# Nanobody variants against a Leptospira anti-sigma factor antagonist

Target, an anti-sigma factor antagonist from Leptospira: MANLTLSEKLDGNRLILKIGGELDAKTAPDLKLKLELAVNNGVNLIVCDCTLLTYIASAGIGVLNAMQKFLKEKSGEIVFCHLKKEVKDTMELMYFTKKVKIFGNLEEALAGI

Starting nanobody (VHH), numbered sequentially along the chain: EVQLVESGGGLVQPGGSLTLSCAASGSVFRITNAAWYRQAPGKKRELVAGIMAGGITHYMDSVKGRFTISRDNAKNSVYLQMNSLRAEDTAVYYCAALIAPASPPDRLYLYWGQGTLVTVSS

Folding the sequences together gives this model.
């Protein structure tokens, strides 16, 4: 059974979102809601910590792509760190890695936003 | 069980052409996104061209206008037509695809081929 875990840490206008488990059509709506609530509350910089993310499908990438476009229009940014190889390769095949910054770890990601 | 097999590599002179083929075999329900990558000695693997399930294509800048990615879903195959080849195109070319196996057909998995060598030399 696929499941998704989302853990938030807010620091002003910055959100650190730990994403774990599997992002697919069944779980992508949960991510969408979480991201939309954050930006409606003033977040414009999002760091996705993907240490525990094991699978991503097109529905999950669609949610992230929509948020990337929204934040870019608002001079904000969504970035990623700790991507496992298979997840990163999937994102690349979906032509998403060219649109976002990807860092090796959380410290680098925080420094780069 | 599901395998991607590349073919069509070889030695060709600058300005020449090659067609690479990538066939998915085994219990395949469908192929969605696919791409060709390449890796030259001492360099990182790079995405050369991609084709999405809906047919939208993407190319790295240095190959745009010279390379064409295409697919044949009935044959579970992906192709890369390479024209106006340059020495810089010398690399091992890899096929990658997101594939739904026949059981279960509702989930996509990432598969890689073993590679086919393209050498462009005068």
């Amino acid at each position: 059974m696929a499941n998704l875990t989302l853990s938030e840490k807010l620091d002003g206008n910055r959100l650190i979102l730990k994403i774990g488990g599997e992002l697919d059509a069944k779980t992508a709506p949960d991510l969408k809601l979480k991201l939309e609530l954050a930006v409606n509350n003033g977040v414009n910089l999002i760091v996705c910590d993907c240490t525990l993310l094991t699978y991503i499908a097109s529905a999950g990438i669609g949610v992230l792509n929509a948020m990337q476009k929204f934040l870019k229009e608002k001079s904000g940014e969504i970035v990623f760190c700790h991507l496992k190889k298979e997840v990163k390769d999937t994102m690349e095949l979906m032509y998403f890695t060219k649109k976002v910054k990807i860092f090796g770890n959380l410290e680098e990601a925080l420094a780069g936003i | 069980e599901v395998q991607l097999v590349e073919s069509g590599g070889g030695l060709v002179q600058p300005g020449g052409s090659l067609t690479l083929s990538c066939a998915a075999s085994g219990s395949v329900f469908r192929i969605t996104n696919a791409a060709w990558y390449r890796q030259a000695p001492g360099k990182k693997r790079e995405l050369v061209a991609g084709i999405m399930a809906g047919g939208i294509t993407h190319y790295m800048d240095s190959v745009k206008g010279r390379f064409t990615i295409s697919r044949d879903n009935a044959k579970n195959s992906v192709y890369l037509q390479m024209n106006s080849l340059r020495a810089e195109d010398t690399a091992v070319y890899y096929c990658a695809a997101l594939i739904a196996p026949a059981s279960p057909p509702d989930r996509l998995y990432l598969y890689w081929g073993q590679g086919t060598l393209v050498t462009v030399s005068s």

All structures and effects on binding are a prediction model's presumably reasonable estimates, not measurements.

## Mutant 1: N33V

N33V replaces the binder's Asn33, a CDR1 residue that hydrogen-bonds to the backbone of target Leu93. Compared with the starting design, the initial baseline, this swap is predicted to reduce affinity sharply. The mutant has no reliable bound arrangement. Valine's side chain cannot form hydrogen bonds, so loss of the link to the target backbone is a likely cause.

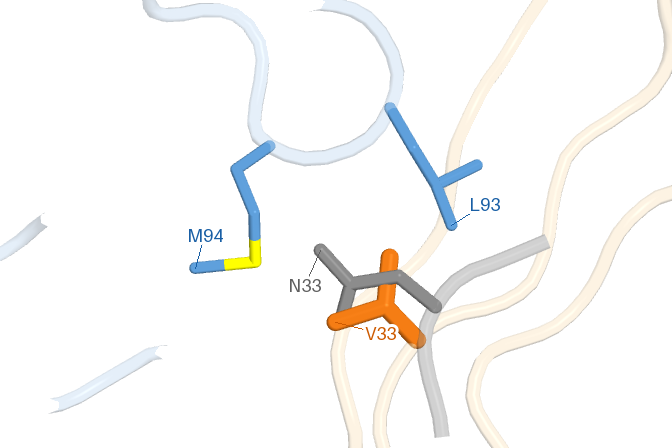
N33V beside target Leu93 and Met94, with the old side chain in gray, the new one in orange and target residues in blue. In every panel, a dashed line is a polar contact in that particular model; a bond that most other predictions lack is treated as absent in the text.

## Mutant 2: N33L

N33L puts leucine in place of the same asparagine, the partner of target Leu93. This variant is predicted to leave the binder far less able to bind, and Asn33 stays. The complex cannot be modelled with confidence. Leucine is close to asparagine in size, which suggests that the polar amide matters more here than filling the space.

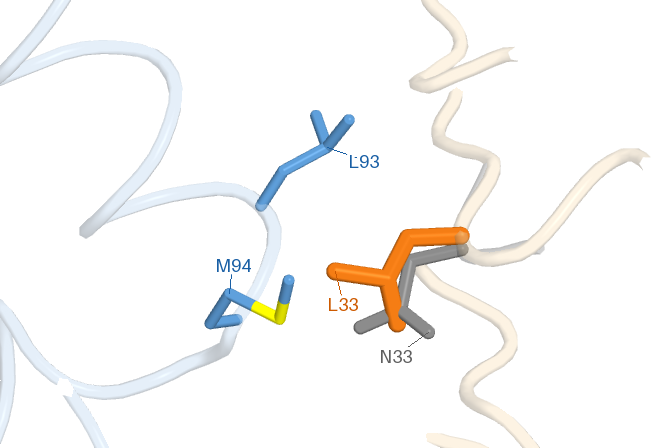
N33L laid onto the baseline pose, with target Leu93 and Met94.

## Mutant 3: R107L

R107L alters the binder's CDR3, where Arg107 forms a salt bridge with target Glu22 and lies against target Tyr55. Predicted affinity goes down steeply, and the swap is set aside. No dependable contacts can be assigned. Leucine is shorter and uncharged, so it probably offers this acidic loop residue nothing in place of the ion pair.

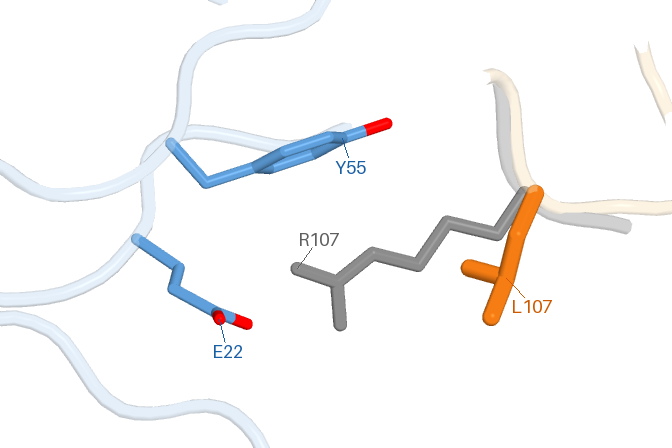
R107L superimposed on the baseline pose, with target Glu22 and Tyr55.

## Mutant 4: G54N

G54N adds a side chain at the binder's Gly54, a CDR2 position with no consistent target contact. Modelled recognition of the target is essentially intact, but without a gain the baseline keeps glycine. Asn54 does not engage the target either, which may explain the tolerance. Binder Leu47 loses its contact with target Tyr95 at no apparent cost.

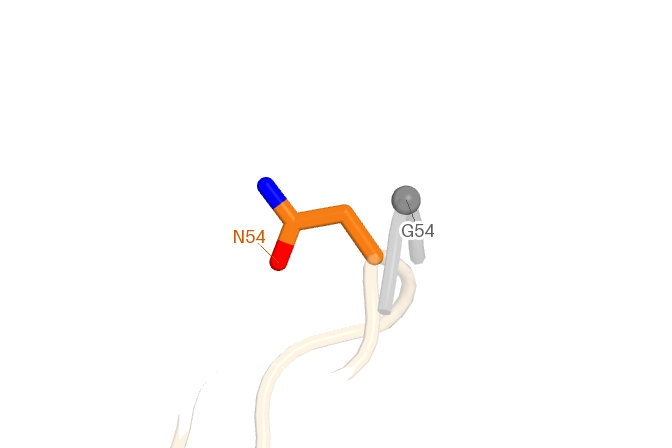
G54N, with no target residue close enough to be drawn.

## Mutant 5: T32G

T32G removes the side chain of the binder's Thr32, which sits in CDR1 without a stable hold on the target. With this swap, binding is expected to improve, and the mutant becomes the baseline. Gly32 also lacks a regular partner, but binder Arg107 gains a salt bridge to target Asp24, while binder Leu47 loses contact with target Tyr95. The benefit seems indirect: glycine may let the loop beside binder Asn33 settle more comfortably.

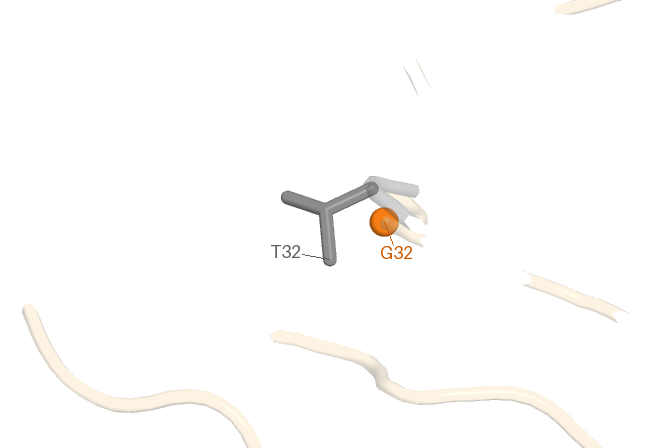
T32G, with no target residue near enough to show.

## Mutant 6: L110Y

L110Y enlarges the binder's Leu110, a CDR3 residue resting against Glu86 and Asp89 in a target helix. Predicted binding drops sharply, so the baseline still carries only T32G. The binder's placement becomes uncertain. Tyrosine's ring may be too bulky for the space against the helix, although no contacts are available to confirm this.

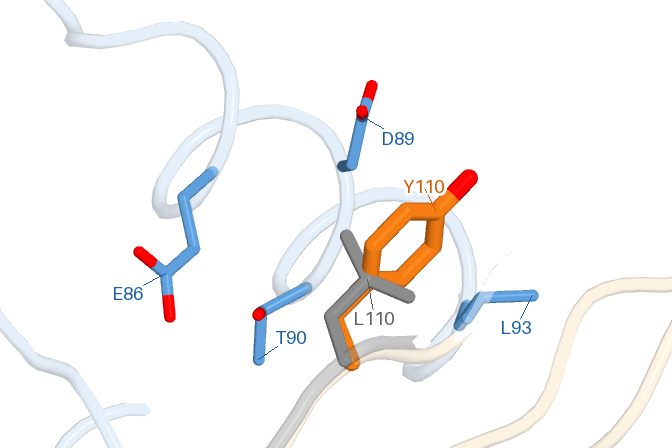
L110Y with target Glu86, Asp89, Thr90 and Leu93.

## Mutant 7: G50K

G50K introduces lysine at the binder's Gly50, a CDR2 residue that only grazes target Tyr95. Relative to the baseline, the swap is predicted to reduce affinity greatly, and it is not kept. No convincing complex emerges. One possible reason is that lysine's charge would be partly shielded from water beside the target's aromatic ring, without adequate compensation.

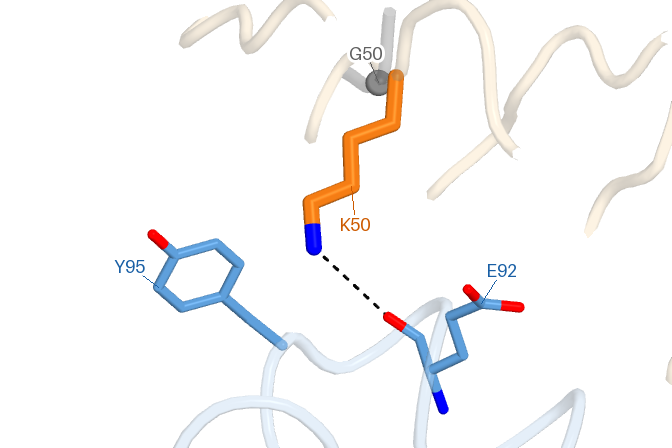
G50K with target Glu92 and Tyr95.

## Mutant 8: L110N

L110N exchanges the binder leucine that touches target Glu86 and Asp89 for a polar residue of similar size. The variant is expected to be much less able to bind, and leucine is retained. Its bound position is unresolved. Excess bulk is an unlikely cause here; an amide may instead be costly to bury where a nonpolar side chain meets the helix.

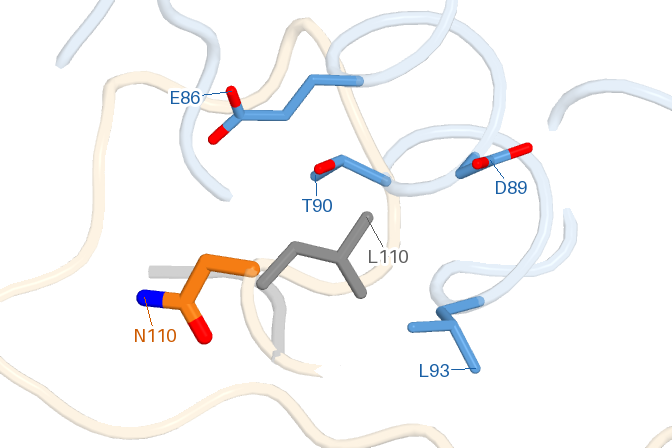
L110N laid onto the baseline pose, with target Glu86, Asp89, Thr90 and Leu93.

## Mutant 9: G50W

G50W places a large aromatic group at binder Gly50, whose contact with target Tyr95 is marginal. Predicted affinity stays about the same, and the baseline is unchanged. Trp50 hydrogen-bonds to the backbone of target Leu93 and lies against both Leu93 and Tyr95. Binder Tyr37 and Ala96 also gain packing against Leu93, while binder Met52 loses contact with Tyr95. That loss may offset the gains; a larger set of contacts need not mean tighter predicted binding.

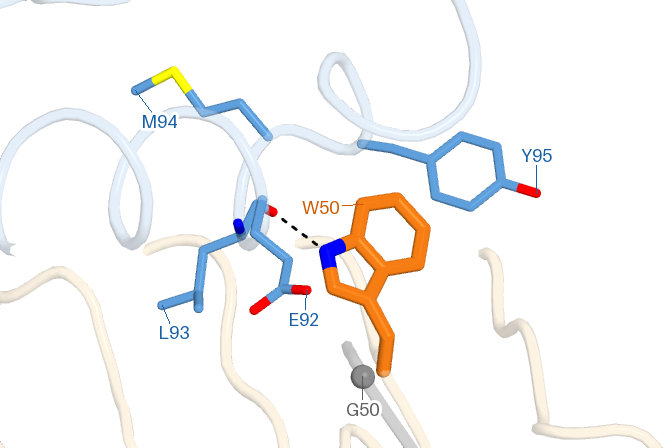
G50W with target Glu92, Leu93, Met94 and Tyr95.

## Mutant 10: L110P

L110P substitutes proline for the binder's Leu110, which sits against target Glu86 and Asp89. Computed recognition of the target is far poorer, and the swap is not adopted here. There is no trustworthy arrangement from which to read contacts. Proline restricts the backbone and removes its amide hydrogen, which may disfavor the binding shape of CDR3 in this sequence context.

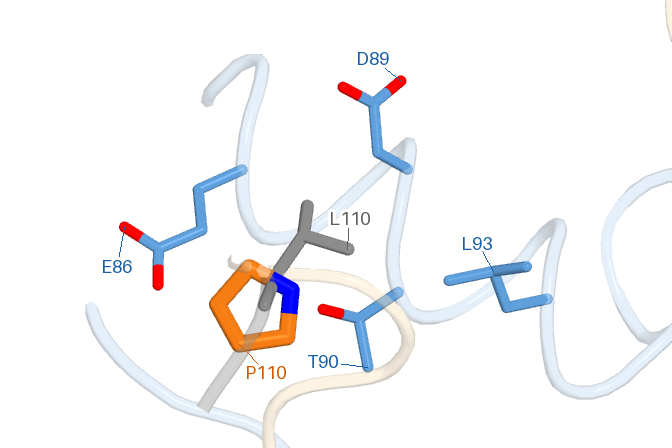
L110P overlaid on the baseline pose, with target Glu86, Asp89, Thr90 and Leu93.

## Mutant 11: M52E

M52E puts an acidic residue at the binder's Met52, which leans on target Tyr95 from CDR2. With this swap, modelled binding is improved, and M52E joins T32G in the baseline. Glu52 still touches Tyr95 and no other contact changes, so the contacts do not explain the gain. Glutamate may keep its methylene groups against the ring while presenting a better-hydrated tip to solvent.

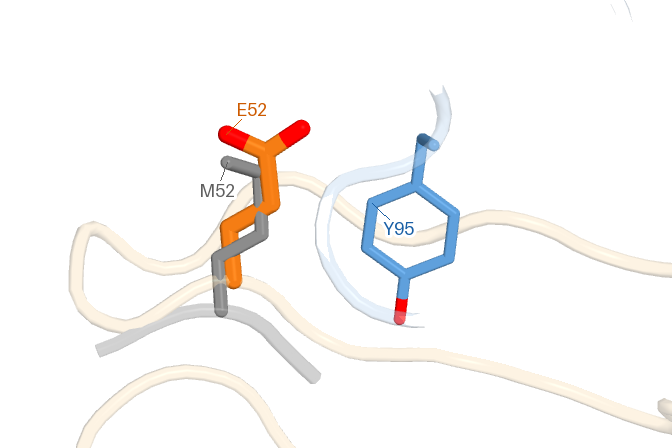
M52E with target Tyr95.

## Mutant 12: G50D

G50D brings a short acidic side chain to binder Gly50, at the fringe of target Tyr95. Predicted binding drops steeply, and glycine remains. The model finds no secure placement for the mutant. Since tryptophan is tolerated here while lysine and aspartate are not, charge seems a likelier problem than size.

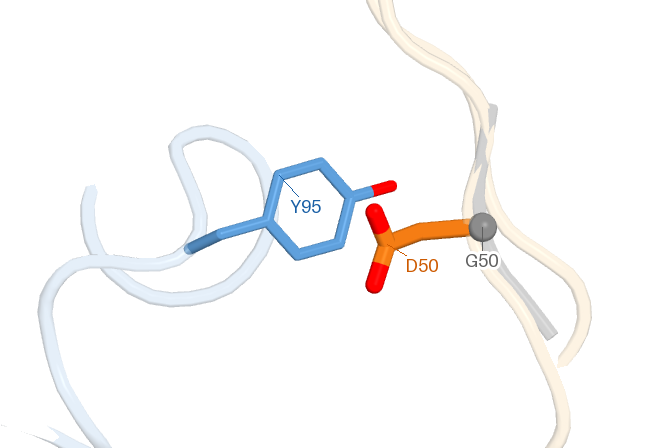
G50D laid onto the baseline pose, with target Tyr95.

## Mutant 13: N33L

N33L is now made alongside T32G and M52E, where binder Asn33 still hydrogen-bonds to the backbone of target Leu93. Against this baseline, it is predicted to reduce affinity severely and is discarded. The bound structure is again uncertain. The same result in both backgrounds supports the view that a hydrocarbon side chain cannot replace this hydrogen bond.

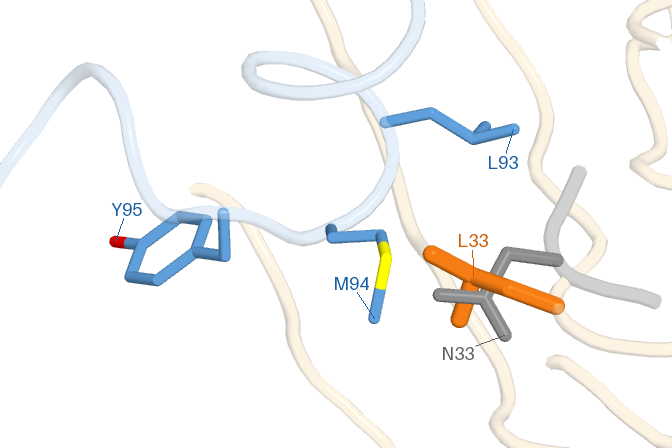
N33L with target Leu93, Met94 and Tyr95.

## Mutant 14: R107Y

R107Y replaces binder Arg107, which now forms salt bridges with target Glu22 and Asp24 and touches target Tyr55. The variant is predicted to be far less able to bind, so arginine stays. Tyr107 merely rests against Asp24, without the salt bridges or the Tyr55 contact, and binder Leu98 loses contact with target Thr90. The missing positive charge probably accounts for much of the decline.

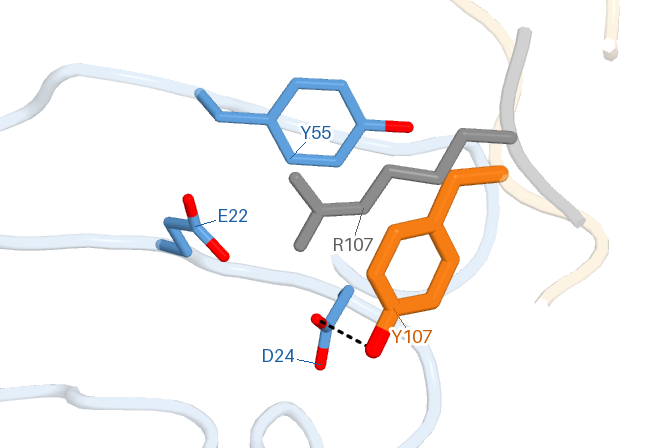
R107Y with target Glu22, Asp24 and Tyr55.

## Mutant 15: R107F

R107F sets a nonpolar ring in place of the binder arginine that engages target Glu22, Asp24 and Tyr55. Predicted affinity goes down by a wide margin, and the baseline holds. The mutant cannot be positioned reliably. Like leucine and tyrosine, phenylalanine cannot form a salt bridge, and any aromatic attraction to Tyr55 appears insufficient to compensate.

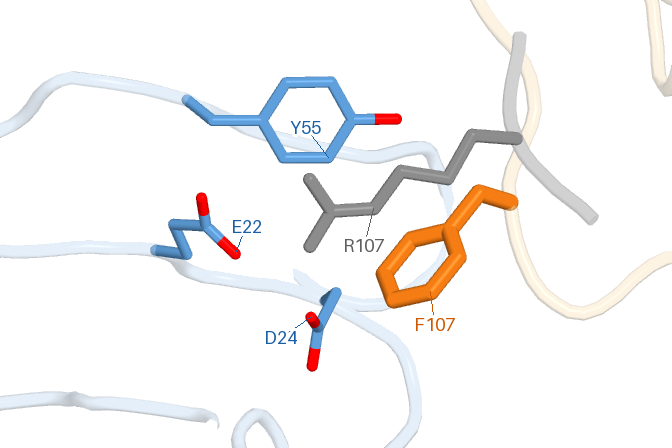
R107F with target Glu22, Asp24 and Tyr55.

## Mutant 16: L108W

L108W enlarges the binder's Leu108, a CDR3 residue whose backbone hydrogen-bonds to target Tyr55. Modelled recognition of the target is poorer, and leucine is kept. Trp108 makes the same backbone bond and adds no contact, leaving the decline unexplained by the interface. The larger ring may subtly disturb the loop.

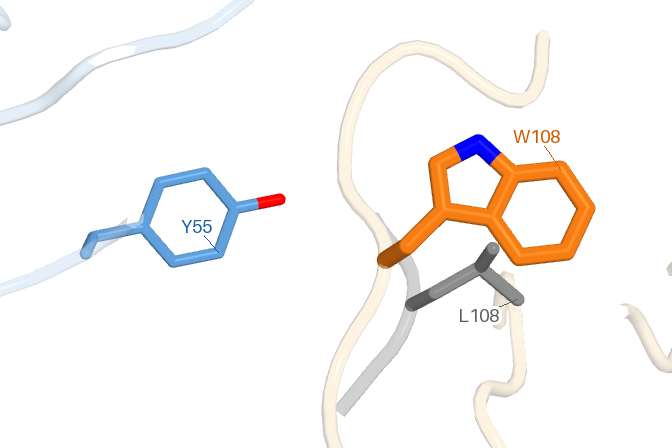
L108W with target Tyr55.

## Mutant 17: E52I

E52I exchanges binder Glu52, which lies against target Tyr95, for a branched hydrophobic residue. With this swap, binding is expected to be badly compromised, and Glu52 is retained. Ile52 makes no persistent target contact. Methionine and glutamate are both longer and unbranched near the backbone, so isoleucine may lack the reach or flexibility to meet the ring.

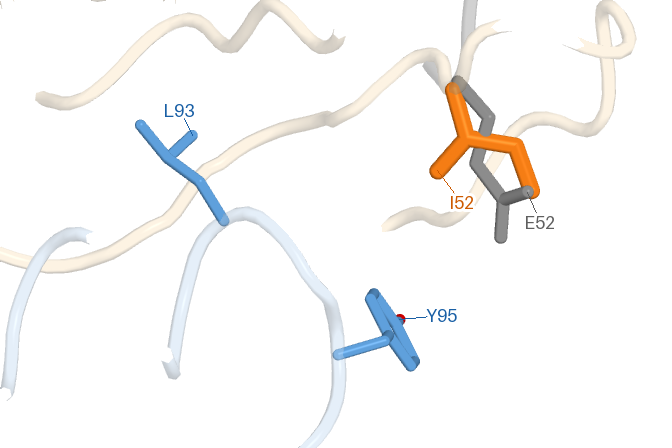
E52I with target Leu93 and Tyr95.

## Mutant 18: L110P

L110P is now made in the baseline carrying T32G and M52E, where binder Leu110 contacts target Asp89. Predicted binding rises, and the swap is carried forward. Pro110 lies against both Glu86 and Asp89 of the target. Binder Ala96 gains contact with target Leu93, binder Tyr109 meets target Glu86, and binder Trp112 adds a hydrogen bond to target Asp89. Binder Arg45 is no longer close to the like charge of target Lys85, while target Glu92 loses its hydrogen bond with binder Tyr37 and its contact with binder Leu47.

Proline may hold CDR3 in a shape that seats the binder a little differently on the helix. Only M52E distinguishes this sequence from mutant 10, so the benefit appears to depend on Glu52, although the contacts do not show how.

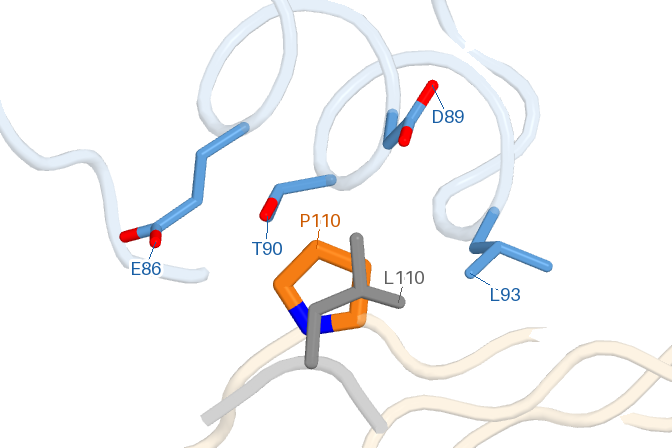
L110P with target Glu86, Asp89, Thr90 and Leu93.

## The resulting design and what the target favors

The best design combines T32G, M52E and L110P. It is predicted to bind far better than the starting nanobody, and its interface is modelled with confidence.

Final sequence: EVQLVESGGGLVQPGGSLTLSCAASGSVFRIGNAAWYRQAPGKKRELVAGIEAGGITHYMDSVKGRFTISRDNAKNSVYLQMNSLRAEDTAVYYCAALIAPASPPDRLYPYWGQGTLVTVSS

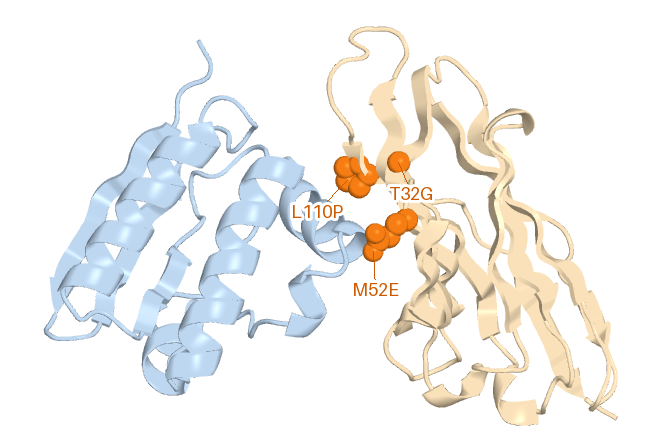
The whole final complex, with the target in pale blue, the binder in pale orange and side chains that differ from the start as orange spheres.

At the target's loops, the predictions favor a long, positively charged side chain at binder position 107, where arginine pairs with Glu22 and Asp24 and touches Tyr55. Binder Tyr109 and the backbone of Leu108 also engage Tyr55. Target Tyr95 is met by binder His58 and by position 52, where a flexible side chain with enough reach is preferred, glutamate above methionine.

Along the target's helical surface, the predictions favor close packing supported by hydrogen bonds. Binder Asn33 bonds to the backbone of target Leu93, and binder Tyr37, Ala96 and Leu98 gather around that leucine, with Leu98 also covering target Thr90 and Met94. Binder Trp112 bonds to target Asp89. Binder position 110 suits a modestly sized nonpolar residue, with proline preferred only in the background containing Glu52. Away from direct contact, glycine is favored over threonine at binder position 32.

The predictions argue against valine or leucine at binder position 33, uncharged replacements at 107, charge of either sign at 50, isoleucine at 52, tryptophan at 108, and tyrosine or asparagine at 110. They also favor judging each swap in its own background, since the same proline can lower or raise predicted affinity depending on a residue in another loop.